The binder covered a patch of a fungal BolA-like protein where the exposed edge of a β-sheet runs alongside a helix. Such a surface offers backbone groups for strand pairing and, beside them, side chains to pack against.

Target sequence: MIRSMSKPIEQAIKTKITGAFQPVHLAVKNDSSKHAHHAGLRGATNVTESHFRLTIVSDAFAGKALPARHRMVYTLLDEEIKEKGVHAVQLKTKTPTEWEKDPKDL

Starting minibinder, 74 residues: NPGREYLFVFARAVGPGGEELPPEEMSLFIDRADAEEEFRRLIRKYRRMGVRFVVYLETEEAILRRFPNDRAAQ

Every structure and outcome described here was predicted by computer, and none was measured in an assay.

In the starting design, the binder's second strand paired with the sheet edge, M26 and L28 making backbone hydrogen bonds to target L91 and V89. Binder Y6, F8, L28 and E60 gathered around Y74 of the target helix. Each round applied one or more replacements to the working design, the best variant up to that point.

The first round, L28R, made the modelled interaction far weaker. The leucine had rested against target Y74 and I81, and with arginine the binder could not be placed reliably. A long, charged side chain probably fitted poorly in this largely nonpolar spot.

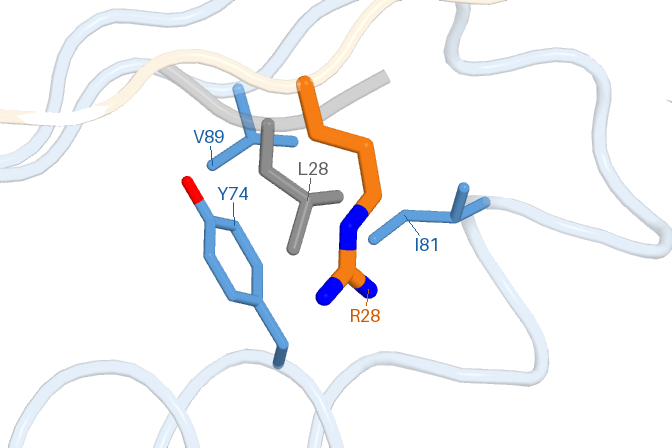
L28R beside target Y74, I81 and V89, with the old side chain gray, the new one orange and target residues blue. Throughout, dashed lines are the polar contacts of just the one model drawn; a bond that most other predictions lack is treated as absent in the text.

L28V+D34E strengthened the modelled interaction and became the working design. V28 gave up target I81 but kept Y74 and the backbone bond to V89. In the binder's first helix, D34 had only grazed target H87, whereas the longer glutamate hydrogen-bonded to H51 and H87 and lay against H38. Either replacement, or both, could have supplied the gain.

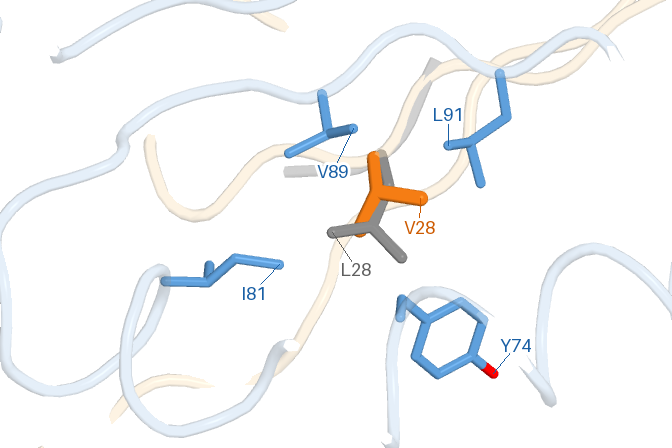
L28V with target Y74, I81, V89 and L91.

With M26V the modelled interaction grew stronger again, and the valine was kept. It preserved the packing on target H70 and the backbone bond to L91, though it no longer reached Y74. Valine favors β-strands and may have steadied the pairing. Nearby, binder I30 gained contact with target I81, while binder S27 slipped from target Q90.

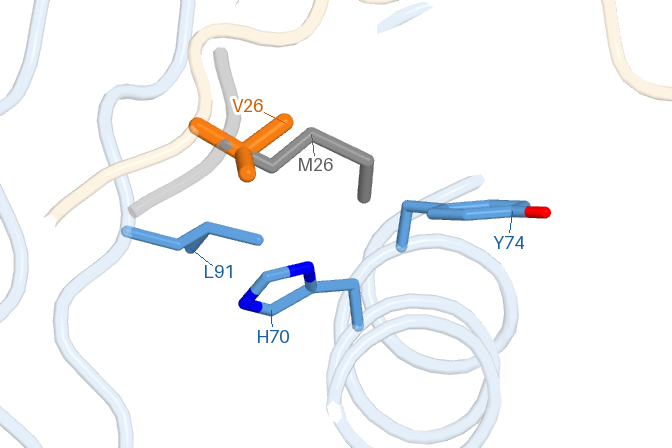
M26V with target H70, Y74 and L91.

E60M weakened the modelled interaction sharply and was dropped. This loop glutamate had hydrogen-bonded to target Y74. Methionine lay against Y74 and P67 but lost that bond, suggesting that extra nonpolar contact was a poor trade for it.

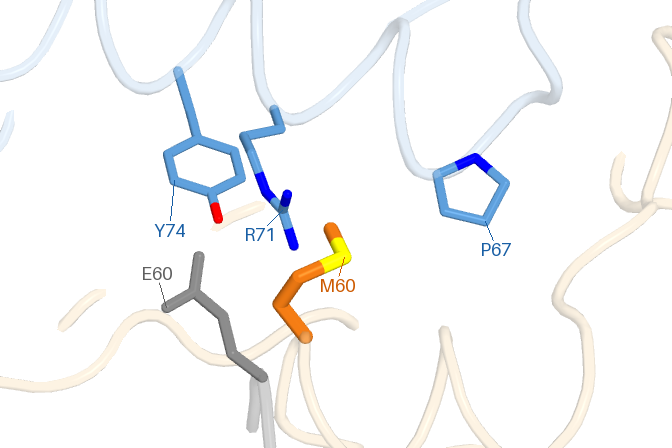
E60M with target P67, R71 and Y74.

Y6Q+E37Y left the modelled interaction much weaker, with no dependable placement of the binder. Loop residue Y6 had packed against target Y74, I81 and K82 and hydrogen-bonded to D78, while helical E37 had bonded to target H38. This round alone could not apportion the loss.

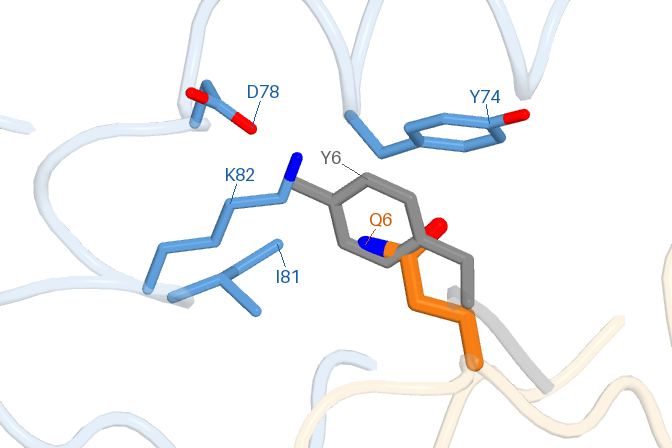
Y6Q with target Y74, D78, I81 and K82.

A stronger modelled interaction followed S27T, which was carried forward. Serine, in the pairing strand, had only brushed target V89 and Q90, whereas threonine settled against Q90. Its extra methyl group and preference for strands may both have helped, even though binder E24 lost its salt bridge to target K94.

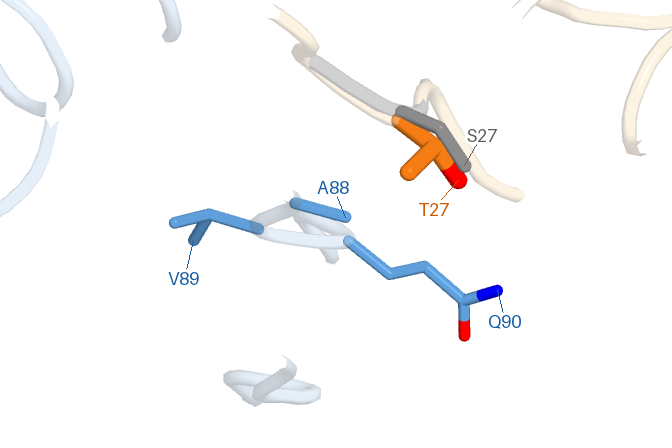
S27T with target A88, V89 and Q90.

Y6R made the modelled interaction far weaker. Arginine formed a salt bridge with target D78, but it forfeited the ring's packing and brought a positive charge close to target K82. The new ion pair apparently could not cover those costs.

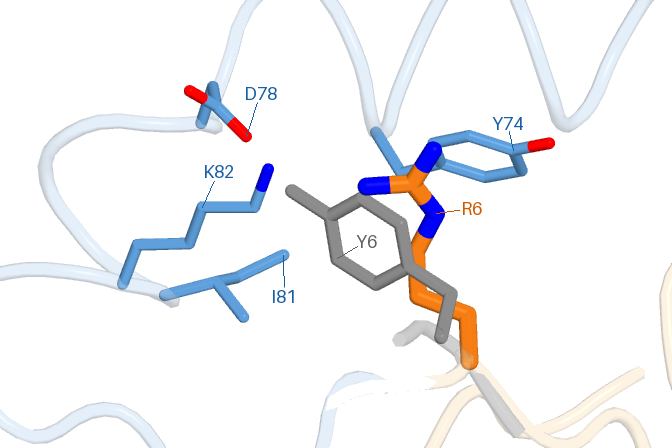
Y6R with target Y74, D78, I81 and K82.

After T27S+V28W, the modelled interaction was much weaker and the binder's position uncertain. The pair undid the threonine that met target Q90 and put a bulky ring where valine had met Y74. Crowding at position 28 was a plausible cause, although the reversion could also have contributed.

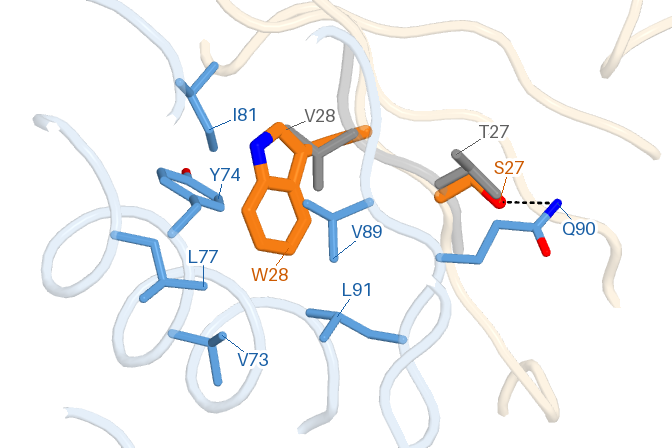
T27S+V28W with target residues including Y74, I81, V89 and Q90.

N1Q+D70R left the modelled interaction essentially unchanged and was not adopted. Both positions lay in binder loops. N1 had only skimmed target K82 and E83, and Q1, D70 and R70 made no lasting contact, so there was seemingly little to gain or lose.

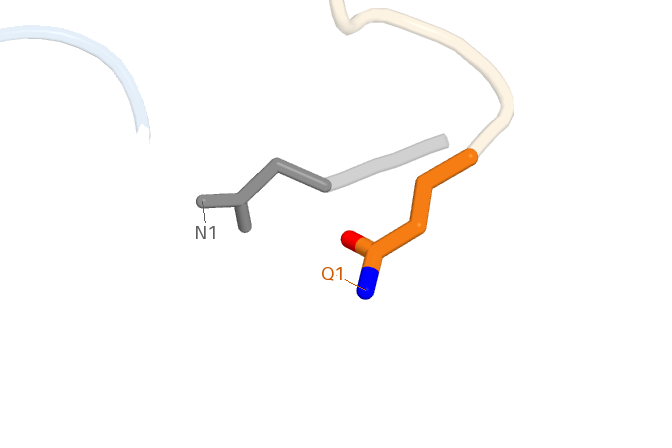
N1Q, with the old binder laid onto the new pose and no target residue near enough to draw.

E37S also made little difference to the modelled interaction, and glutamate stayed. Serine lost the hydrogen bond and most of the contact with target H38, implying that this contact contributed little.

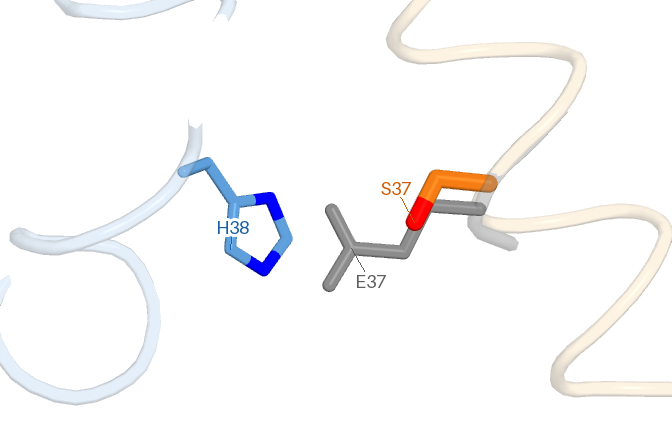
E37S with target H38.

The modelled interaction weakened greatly with F8W, in the binder's first strand. Both rings lay against target Y74, so the contacts did not explain the loss. The larger indole may have been harder to accommodate.

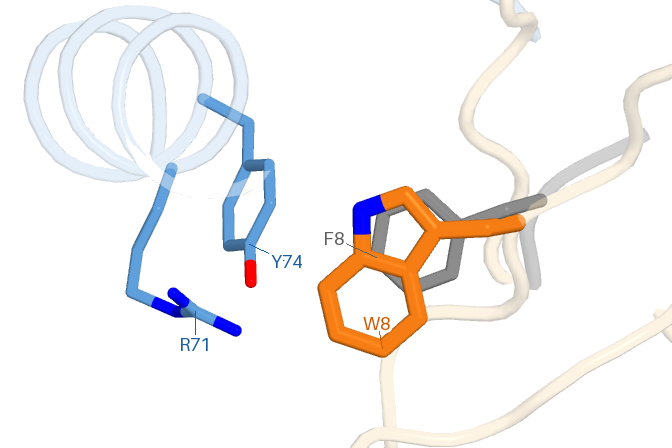
F8W with target R71 and Y74.

Under I30T the modelled interaction held about level, and isoleucine was retained. This loop position exchanged contact with target I81 for K82, while binder E24 regained its salt bridge to target K94. The changes may have offset one another.

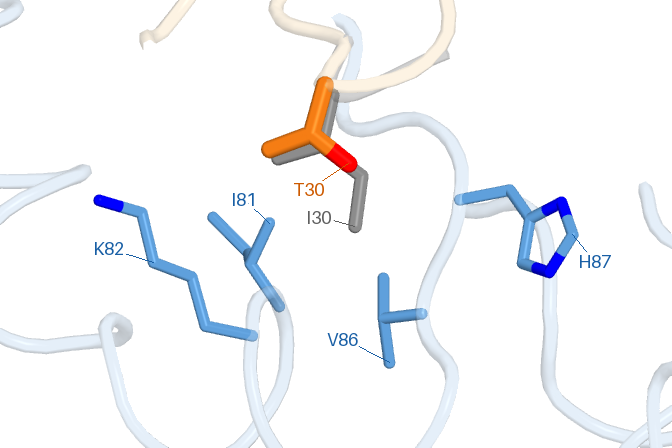
I30T with target I81, K82, V86 and H87.

Y6Q, now on its own, made the modelled interaction far weaker, and again no reliable complex emerged. Replacing the tyrosine that spanned target Y74, D78, I81 and K82 was therefore enough for a large loss without E37Y.

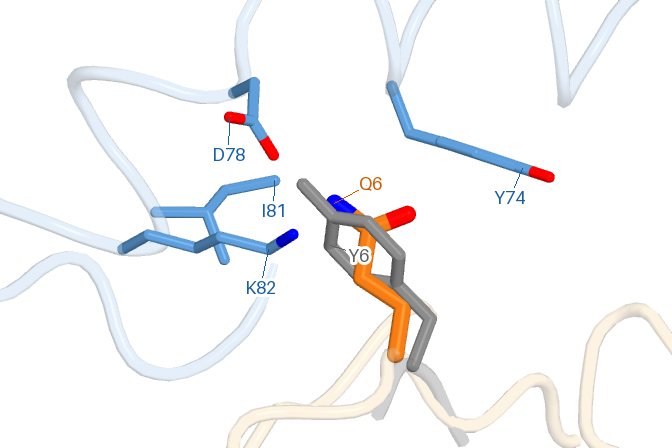
Y6Q alone, with target Y74, D78, I81 and K82.

E25S strengthened the modelled interaction and entered the working design. In the loop just before the pairing strand, glutamate had simply leaned on target Q90. Serine kept that contact, added a hydrogen bond to Q90 and touched target L106, suggesting that a small polar group fitted more closely.

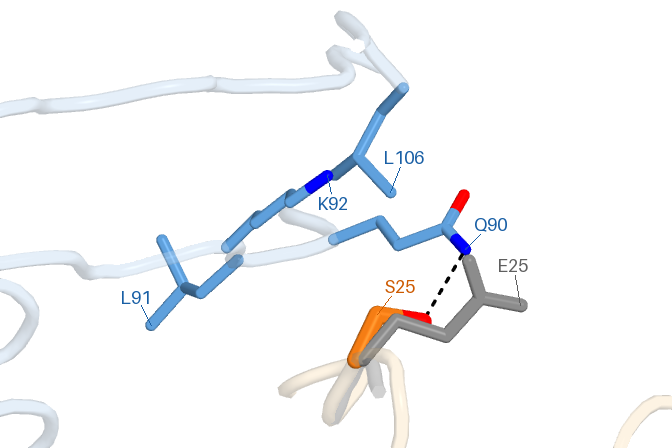
E25S with target Q90, L91, K92 and L106.

S25M+E60M gave a weaker modelled interaction. Both methionines packed against the target, but the hydrogen bonds from binder S25 to target Q90 and from binder E60 to target Y74 disappeared. New contacts elsewhere, including a bond from binder T27 to Q90, did not make up the difference. The loss agreed in direction with E60M alone, leaving the effect of S25M unresolved.

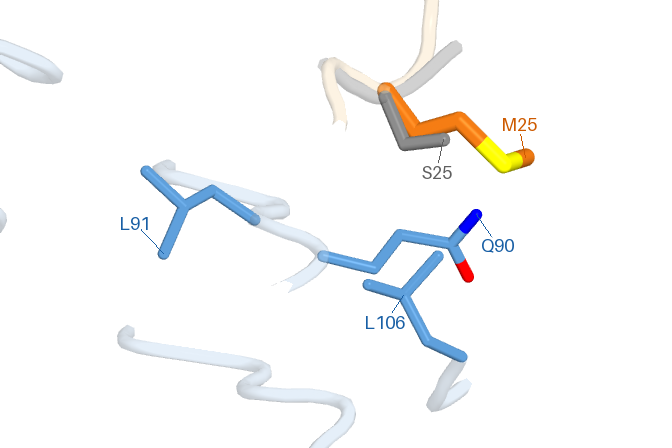
S25M with target Q90, L91 and L106.

The modelled interaction scarcely changed with E34Y, which was set aside. Tyrosine kept the hydrogen bond and packing with target H87 but lost glutamate's contacts with R42 and H51. H87 may thus have been the partner that mattered most here.

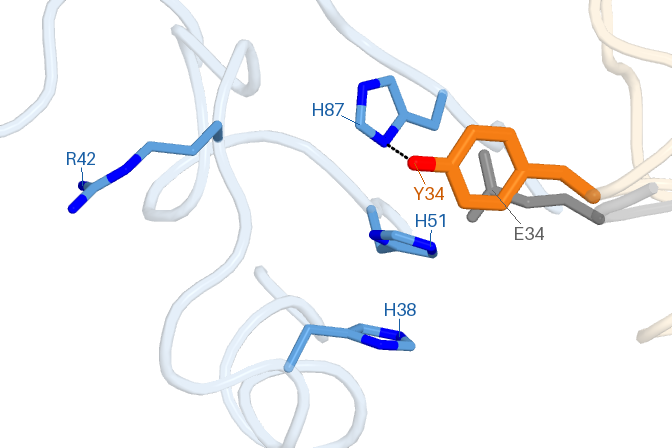
E34Y with target H38, R42, H51 and H87.

Y6N weakened the modelled interaction. The short amide barely reached target Y74, I81 and K82, and it lost tyrosine's hydrogen bonds to D78 and the Y74 backbone. The contacts did not reveal why the loss was milder than with glutamine.

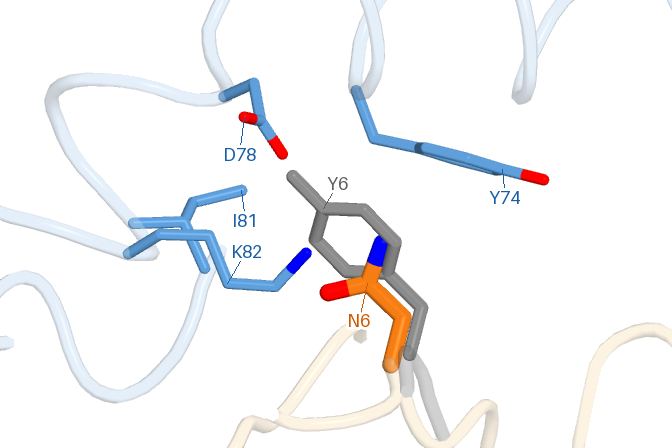
Y6N with target Y74, D78, I81 and K82.

Y6M likewise produced a weaker modelled interaction. Methionine still covered target Y74, I81 and K82 but made neither hydrogen bond, and binder V28 and I30 lost contacts as well. Nonpolar bulk seemed to supply only part of what tyrosine offered.

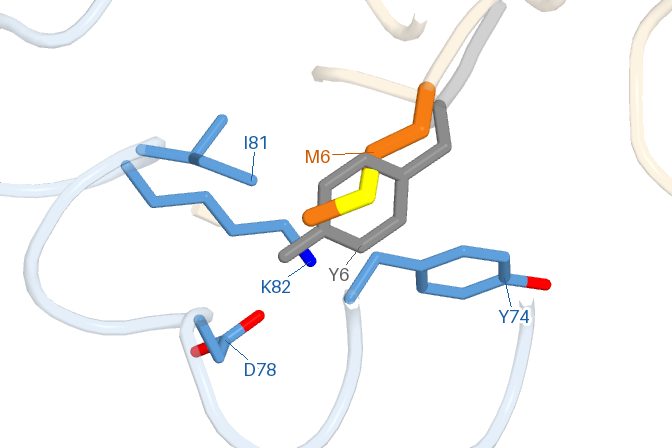
Y6M with target Y74, D78, I81 and K82.

The best design of the series carried E25S+M26V+S27T+L28V+D34E. Its modelled interaction was far stronger than that of the start, and its interface was predicted with confidence.

Final sequence: NPGREYLFVFARAVGPGGEELPPESVTVFIDRAEAEEEFRRLIRKYRRMGVRFVVYLETEEAILRRFPNDRAAQ

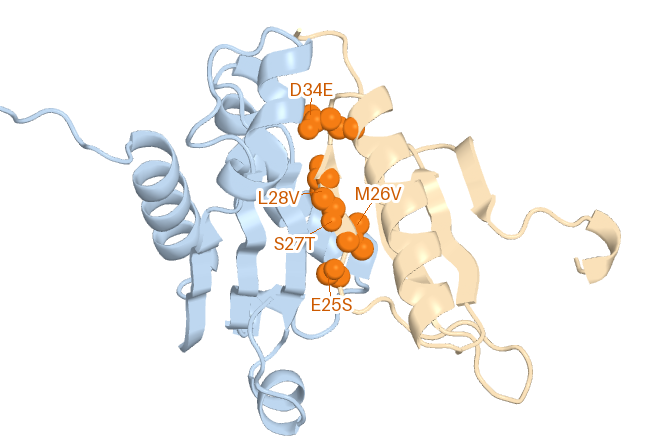
The final complex, with the target pale blue, the binder pale orange and side chains that differ from the start as orange spheres.

Taken together, the predictions favored a binder that paired a strand with target V89 and L91 and surrounded target Y74. Along that strand they preferred compact, β-branched side chains: valine at binder position 26, threonine at 27 and valine at 28, although V28 arrived only together with E34. Serine at 25 added a hydrogen bond to target Q90, and either glutamate or tyrosine at 34 could bond to target H87.

Against the target helix, they favored tyrosine at binder position 6, which combined ring packing with hydrogen bonding and outranked every alternative tried, along with phenylalanine at 8 and a hydrogen-bonding glutamate at 60. Binder positions 1, 30, 37 and 70 tolerated the replacements tested. The predictions disfavored positive charge and probably great bulk at 28, a larger ring at 8, and trading the hydrogen bonds at 6 or 60 for nonpolar contact alone.